Substitutions in an Antibody Fv Directed at a Rhizobium DUF982 Protein

The target is a DUF982 domain-containing protein from an unclassified Rhizobium. Its site is a mostly helical surface mixing hydrophobic and charged side chains. All structures and outcomes here are computed predictions, untested by experiment.

Target sequence: MDKNYWPDPVALKLPELGIRTVENTYDAAAYLMEEWPVDHGEAYDRALRMCLLSIRGKKQPATARRAFIDAANEAHIHIKLAA

Starting Fv: VH: EVQLVESGGGLVQPGGSLRLSCAASGFRLRAFQIHWVRQAPGKGLEWVASIYPALDEISYADSVKGRFTISADTSKNTAYLQMNSLRAEDTAVYYCARLRMNFPGSRSETLGFDYWGQGTLVTVSS VL: DIQMTQSPSSLSASVGDRVTITCRASQSIGNYLAWYQQKPGKAPKLLIYSASSLQSGVPSRFSGSRSGTDFTLTISSLQPEDFATYYCQQTYRDGVATFGQGTKVEIK

Modelled complex:
Amino acid sequence: MDKNYWPDPVALKLPELGIRTVENTYDAAAYLMEEWPVDHGEAYDRALRMCLLSIRGKKQPATARRAFIDAANEAHIHIKLAA
Amino acid sequence: EVQLVESGGGLVQPGGSLRLSCAASGFRLRAFQIHWVRQAPGKGLEWVASIYPALDEISYADSVKGRFTISADTSKNTAYLQMNSLRAEDTAVYYCARLRMNFPGSRSETLGFDYWGQGTLVTVSS
Amino acid sequence: DIQMTQSPSSLSASVGDRVTITCRASQSIGNYLAWYQQKPGKAPKLLIYSASSLQSGVPSRFSGSRSGTDFTLTISSLQPEDFATYYCQQTYRDGVATFGQGTKVEIK
């Protein structure tokens, strides 16, 4: 299992892309870098940092996932968590 | 659209200082590595320094360590190169460039410098 | 430190010719190599990344390949607008870049 895999995926509705399911930290980082609907914010900055550090092996994937959810909430993105 | 614009170049005496700016638009500078690459007249490309603002990671070429300082102000979407103790061999056009990475299939892939500014000339002469 | 040795330093060719430029890495770098084109007075332009992947908007006459630590940029049919200097660059070391010394392509 990839060390950056998320056992509990996060589904979110992105303004330009529609519904996407994020299953790992790599996909989360890509969305934050290229497809995020706002250009700044404290939760955004933390999510970007936590995802990149997790990819480097310096943070746990769960920390990156939590930070990503917080960034989605900050950006007012509708999210749906696995049961 | 993605754009990088360098400024701050000019004529300076040996031992002097200059501060270059790299203003970014069309992307979040904090999310990407920003690199300075210089080119002396009639010569090839020489990498100088890089910053990854999201991770606070900085690297320098040996030729500039201790004399140059790279920094970023993400609130202004701008990177900087502070050049001190300038020498004649620092004379060059200075480019800033964005390093693009993708994460296909749960791995990292470096795409290289996909956007460059037009450069700013630094001339170090007595 | 990774050294990138590029050859030839210059070449002359006619429109329509097949042109080949090589770059050798001083150690294994996998496919982590990019190729750039630079015209006089302009910033470099990315042509090839990951040794063989064509950047968007780059004509299909450009291609890249790898054999071990030897990398090749090929222009299948040289056009007048391809008169330029070409650089390879290792993308293997995170946060650091190393360029080859360049190859100037002149049209006969």

Binder residues are marked HC (heavy chain) or LC (light chain); unmarked residues are the target's. Numbering runs sequentially along each chain.

1. Should the binder carry HC Leu55 to Ile, in CDR-H2, its predicted affinity will hold about steady. Isoleucine keeps leucine's contacts with Arg49, Leu52 and Leu53 and adds Arg56, suggesting that either hydrophobic shape fits. The starting design stays.

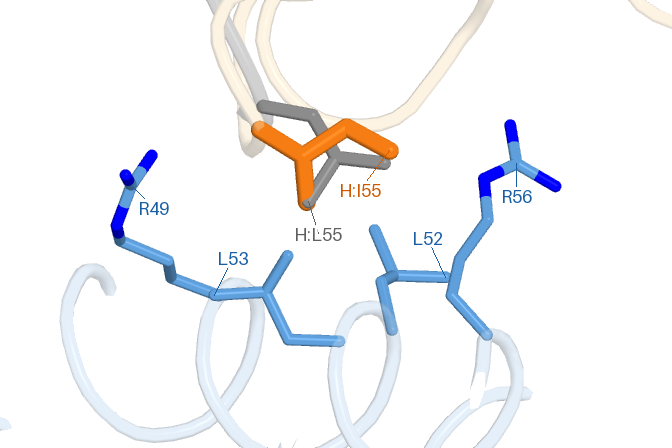
HC Leu55 to Ile beside Arg49, Leu52, Leu53 and Arg56, with the old side chain gray, the new orange and target residues blue. Throughout, dashed lines are the polar contacts of just the one model drawn; the discussion ignores those that don't recur across predictions.

2. Modeled here are HC Arg30 to Asn (CDR-H1) and HC Ser106 to Trp (CDR-H3), which appear to impair binding. Asparagine reduces a salt bridge with Asp45 to a hydrogen bond and leaves His40 and Tyr44. Tryptophan meets Tyr5 and Asn24 instead of Tyr26. Either could be responsible, and both are dropped.

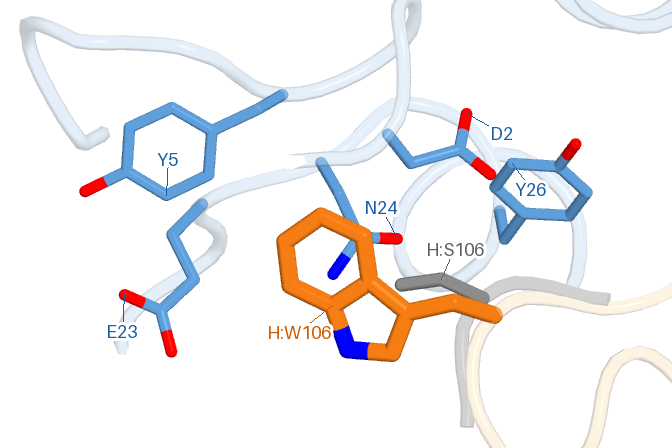
HC Ser106 to Trp near Tyr5, Asn24 and Tyr26.

3. Following HC Glu57 to Arg, in CDR-H2, the binder is predicted to bind more weakly. Glutamate forms a salt bridge with Arg56, whereas arginine puts a like charge beside it. Repulsion is the likely cost, and glutamate stays.

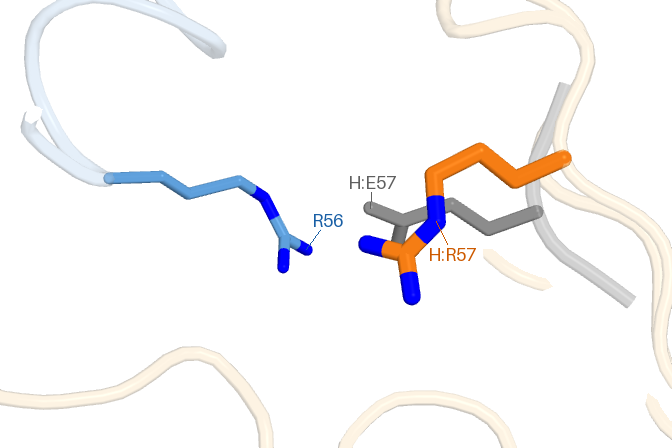
HC Glu57 to Arg beside Arg56.

4. Predicted binding by the mutant with HC Gly105 to Phe and HC Gly112 to Leu surpasses that of the starting design. Neither CDR-H3 position touches the target consistently, before or after, although HC Met101 now meets Met33. Replacing flexible glycines may steady the loop. Both substitutions are kept.

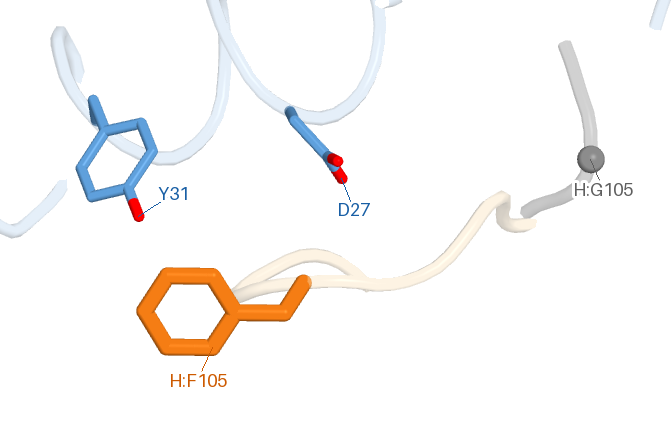
HC Gly105 to Phe near Asp27 and Tyr31, with the old binder laid onto the new pose.

5. Should CDR-H1 carry HC Arg28 to Tyr and HC Phe32 to Tyr, predicted affinity will rise. The pose shifts. HC Tyr28 exchanges arginine's hydrogen bonds to Tyr44 and the Trp36 backbone for one to Asp45. HC Tyr32 still rests against Met33 and adds hydrogen bonds to its backbone and to Glu34. The pair is carried forward.

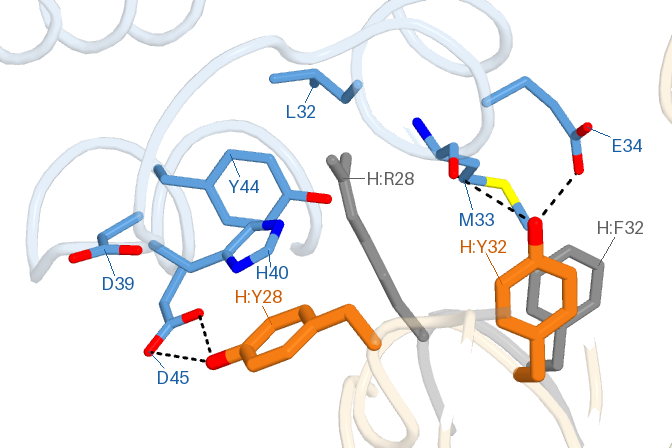
HC Arg28 to Tyr and HC Phe32 to Tyr near Met33, Glu34, Tyr44 and Asp45.

6. The next model has HC Tyr28 to Trp and HC Met101 to Glu (CDR-H3), which appear to impair binding severely. The pose shifts, and tryptophan lies against Val38 and Asp39, losing the Asp45 hydrogen bond. Glutamate places a charge against hydrophobic Met33, probably a poor match. Neither is kept.

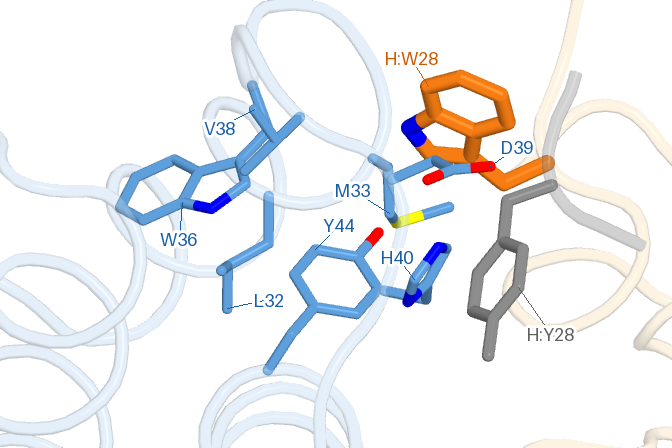
HC Tyr28 to Trp near Val38, Asp39, His40 and Tyr44.

7. Following HC Tyr28 to Phe and HC Glu57 to Met, the binder is expected to bind far more weakly. Phenylalanine lacks the hydroxyl that bonds to Asp45, and methionine touches Arg56 but cannot form a salt bridge. Both polar losses may matter, and the pair is discarded.

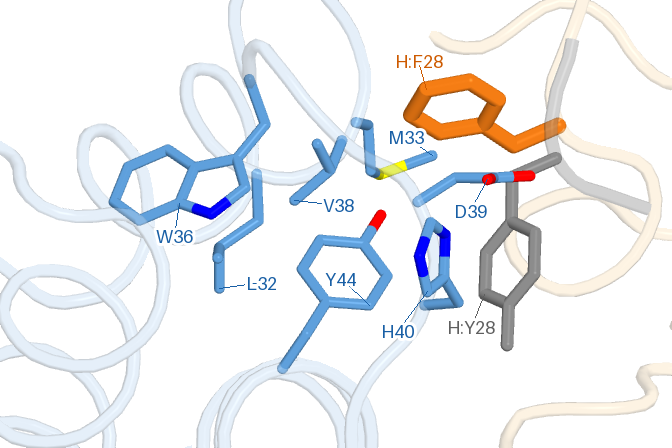
HC Tyr28 to Phe near Val38, Asp39 and Tyr44.

8. With HC Arg30 to Tyr and HC Phe113 to Lys, predicted binding surpasses that of the best design so far. Tyrosine gives up the Asp45 salt bridge but bonds to that residue's backbone and lies against it and Leu48. Position HC 113, in CDR-H3, makes no lasting contact either way, while HC Phe103 gains Tyr26, Ala29 and Ile55. Both are kept, their separate contributions unknown.

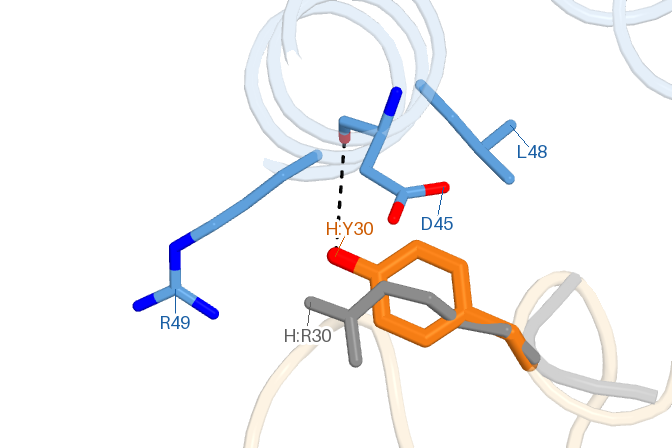
HC Arg30 to Tyr near Asp45, Leu48 and Arg49.

9. Should CDR-H3 carry HC Phe103 to Leu and HC Ser108 to Pro, predicted affinity will change little. The smaller leucine holds Tyr26 and Ile55 but loses Ala29, Ala30 and Met33. Proline touches Glu34 without serine's hydrogen bond, and a new salt bridge from HC Arg98 to Glu34 may compensate. Neither is adopted.

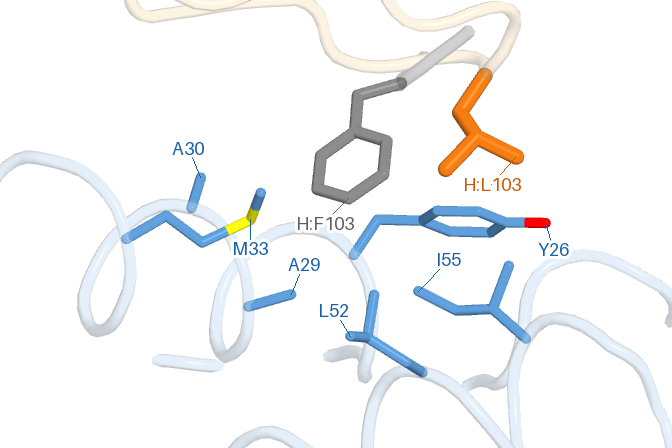
HC Phe103 to Leu among Tyr26, Ala29, Ala30, Met33 and Ile55.

10. Modeled next are HC Tyr32 to Thr and HC Leu111 to Tyr (CDR-H3), which appear to weaken binding. The short threonine only grazes Met33 and loses the Glu34 hydrogen bond. The new tyrosine keeps Met33 and Glu34 but not Ala30. Other CDR-H3 bonds to Glu34 form, apparently without making up the loss, and the mutant is dropped.

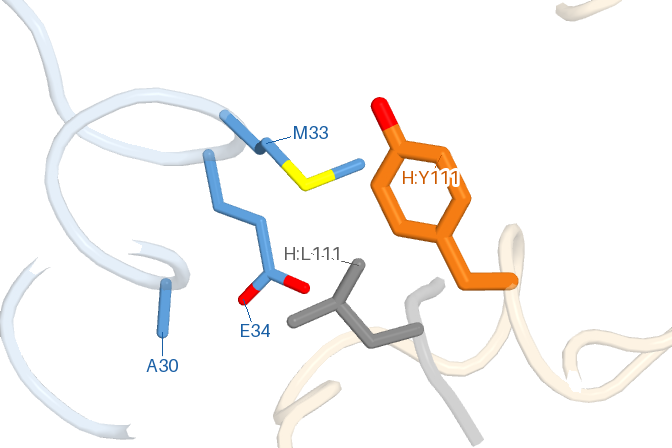
HC Leu111 to Tyr near Ala30, Met33 and Glu34.

11. Following HC Ala54 to Gly (CDR-H2) and HC Ser108 to Val, modeled binding is weaker. Glycine preserves the backbone hydrogen bond to Arg49 but may loosen its loop. Valine trades the Glu34 hydrogen bond for contact with Asp27 and Tyr31. Since the proline mutant loses that bond without penalty, its loss seems an incomplete explanation. Neither is kept.

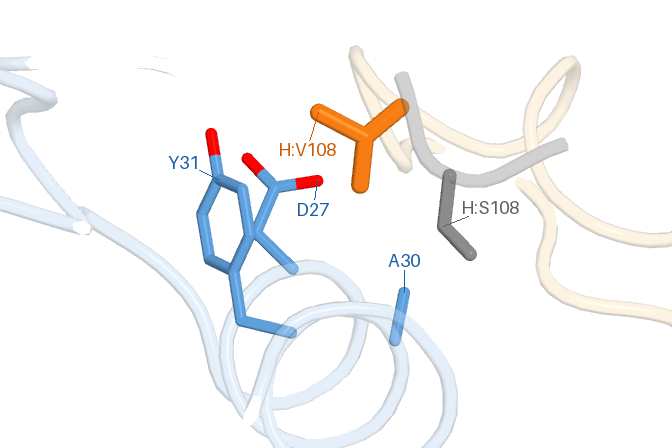
HC Ser108 to Val near Asp27, Ala30 and Tyr31, with the old binder laid onto the new pose.

12. Predicted binding by the HC Tyr28 to Arg mutant exceeds that of the best design so far. The restored arginine lies against acidic Asp39 and hydrogen-bonds to Tyr44, while HC Tyr30 takes over the bond to the Asp45 side chain. This suggests that the gain in mutant 5 owes more to HC Tyr32, though the surroundings have since changed. Arginine is kept.

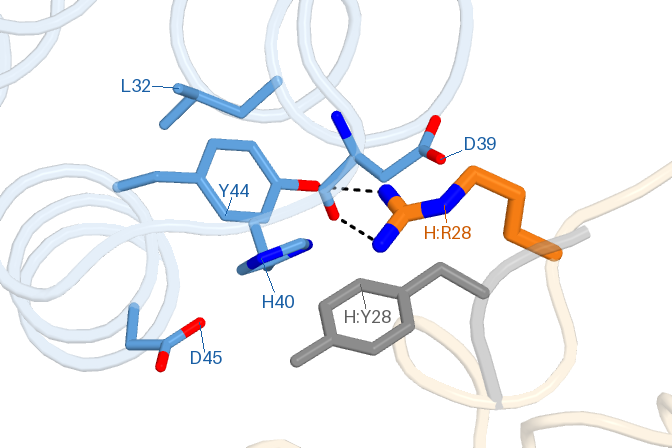
HC Tyr28 to Arg near Asp39, Tyr44 and Asp45.

13. Should the binder carry HC Tyr52 to Asn (CDR-H2) and HC Phe105 to Gly, its predicted affinity will fall. Asparagine scarcely reaches Leu52, which tyrosine covers. Glycine forfeits the contacts that phenylalanine by now makes with Asn24 and Tyr26. Lost aromatic surface is a plausible cause, and both rings stay.

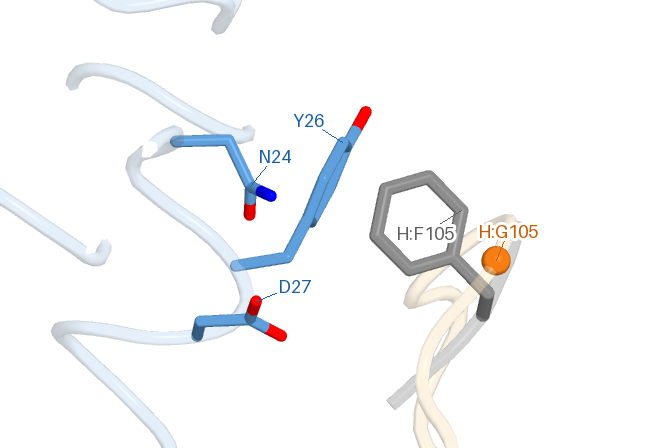
HC Phe105 to Gly near Asn24, Tyr26 and Asp27.

14. This model has HC Tyr30 to Lys and HC Asn102 to Leu (CDR-H3), which appear to leave binding about unchanged. Lysine loses Leu48 but keeps Tyr44, forms a salt bridge with Asp45 and bonds to the Asp39 backbone, perhaps an even trade. Leucine loses only asparagine's faint contact with Tyr26 and Ile55. Neither is adopted.

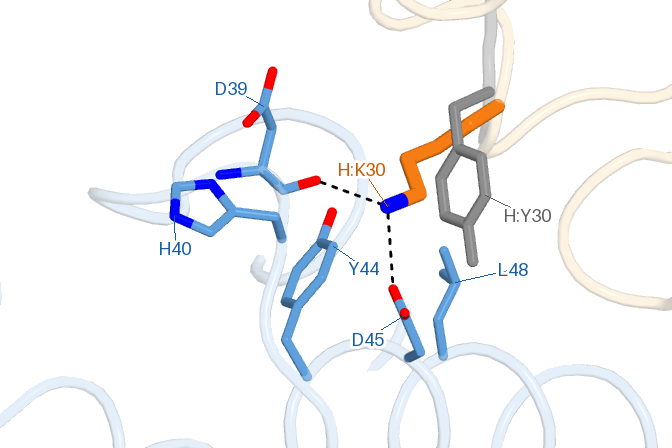
HC Tyr30 to Lys near Asp39, Tyr44, Asp45 and Leu48.

15. Following HC Arg28 to Lys and HC Pro104 to Gln (CDR-H3), predicted binding is about as strong as before. Lysine stays against Asp39 without the Tyr44 hydrogen bond, so that bond may be dispensable. Glutamine, like proline, touches Tyr26. The best design so far stands.

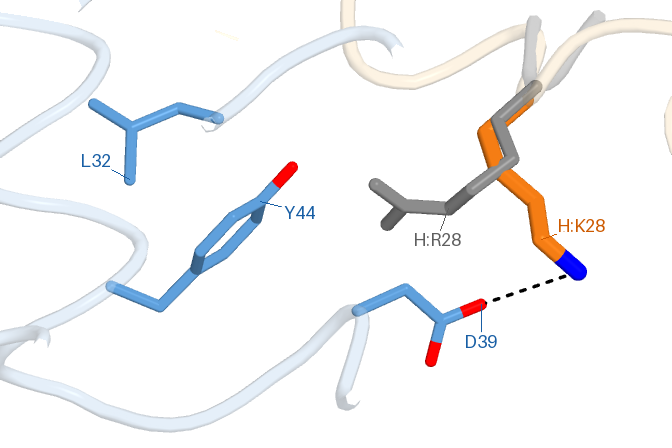
HC Arg28 to Lys near Asp39 and Tyr44.

16. With HC Tyr32 to Glu and HC Ser106 to Arg, predicted binding trails far behind that of the best design so far. Glutamate hardly contacts Met33, loses the Glu34 hydrogen bond and brings negative charge toward an acidic region. Arginine, where serine only brushes Asp27 and Ala30, gains a Glu34 salt bridge. Losing tyrosine is the likelier cause, though untested alone, and both are dropped.

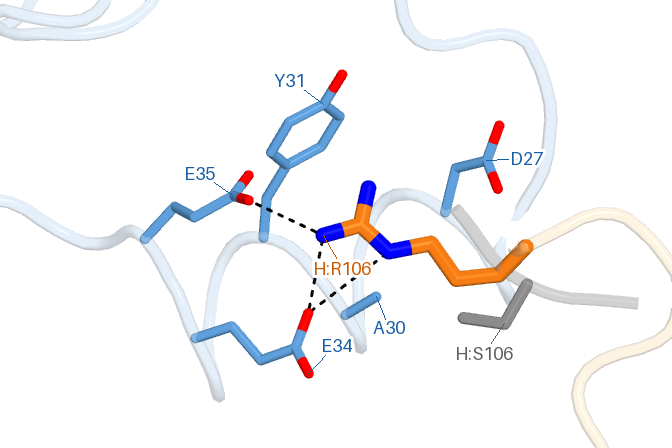
HC Ser106 to Arg near Asp27, Ala30 and Glu34.

17. Should the binder carry HC Leu111 to Tyr alone, its predicted affinity will fall sharply. Both side chains touch Ala30, Met33 and Glu34, so the contacts do not explain the drop; the larger ring may fit poorly. This substitution may also account for the decline in mutant 10. Leucine stays.

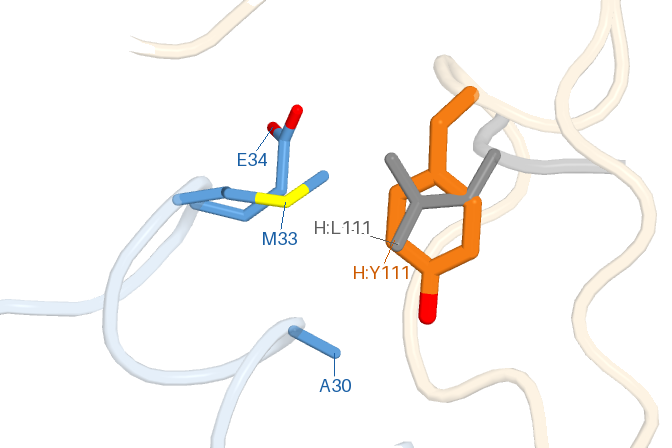
HC Leu111 to Tyr against Ala30, Met33 and Glu34.

The best design overall is mutant 12, predicted to bind far better than the start through a confidently modeled interface. Its new residues are HC Tyr30, HC Tyr32, HC Phe105, HC Leu112 and HC Lys113.

Final Fv: VH: EVQLVESGGGLVQPGGSLRLSCAASGFRLYAYQIHWVRQAPGKGLEWVASIYPALDEISYADSVKGRFTISADTSKNTAYLQMNSLRAEDTAVYYCARLRMNFPFSRSETLLKDYWGQGTLVTVSS VL: DIQMTQSPSSLSASVGDRVTITCRASQSIGNYLAWYQQKPGKAPKLLIYSASSLQSGVPSRFSGSRSGTDFTLTISSLQPEDFATYYCQQTYRDGVATFGQGTKVEIK

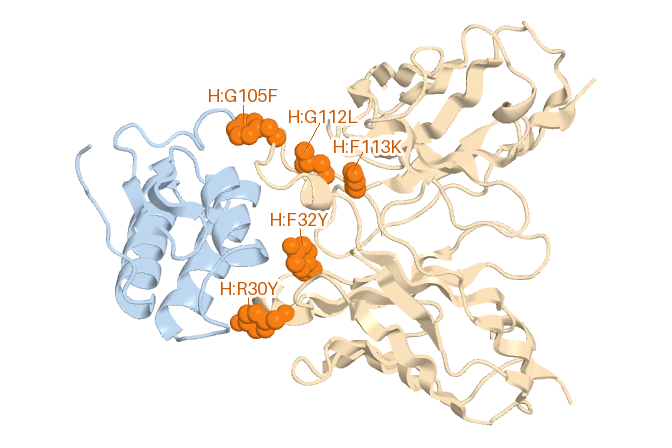
The final complex, with the target pale blue, the binder pale orange and side chains that differ from the start as orange spheres.

The predictions favor hydrophobic cover for this target's helices, with polar partners for their charges. Around Met33 and Glu34, they favor HC Tyr32, HC Met101 and HC Leu111. Near Asp39, Tyr44 and Asp45, they favor arginine or lysine at HC 28 and tyrosine or lysine at HC 30. Tyr26 and Ile55 suit phenylalanine or leucine at HC 103, with HC Phe105 alongside Tyr26, while Leu52 suits HC Tyr52 and leucine or isoleucine at HC 55. Arg56 calls for acidic partners, supplied by HC Glu57 and LC Asp94, which also pairs with Lys58.

The clearest choices to avoid are arginine at HC 57 and tyrosine at HC 111, each predicted to weaken binding by itself. Paired substitutions argue less directly against tryptophan or phenylalanine at HC 28, acidic residues facing Met33, and shrinking the rings at HC 32, HC 52 and HC 105.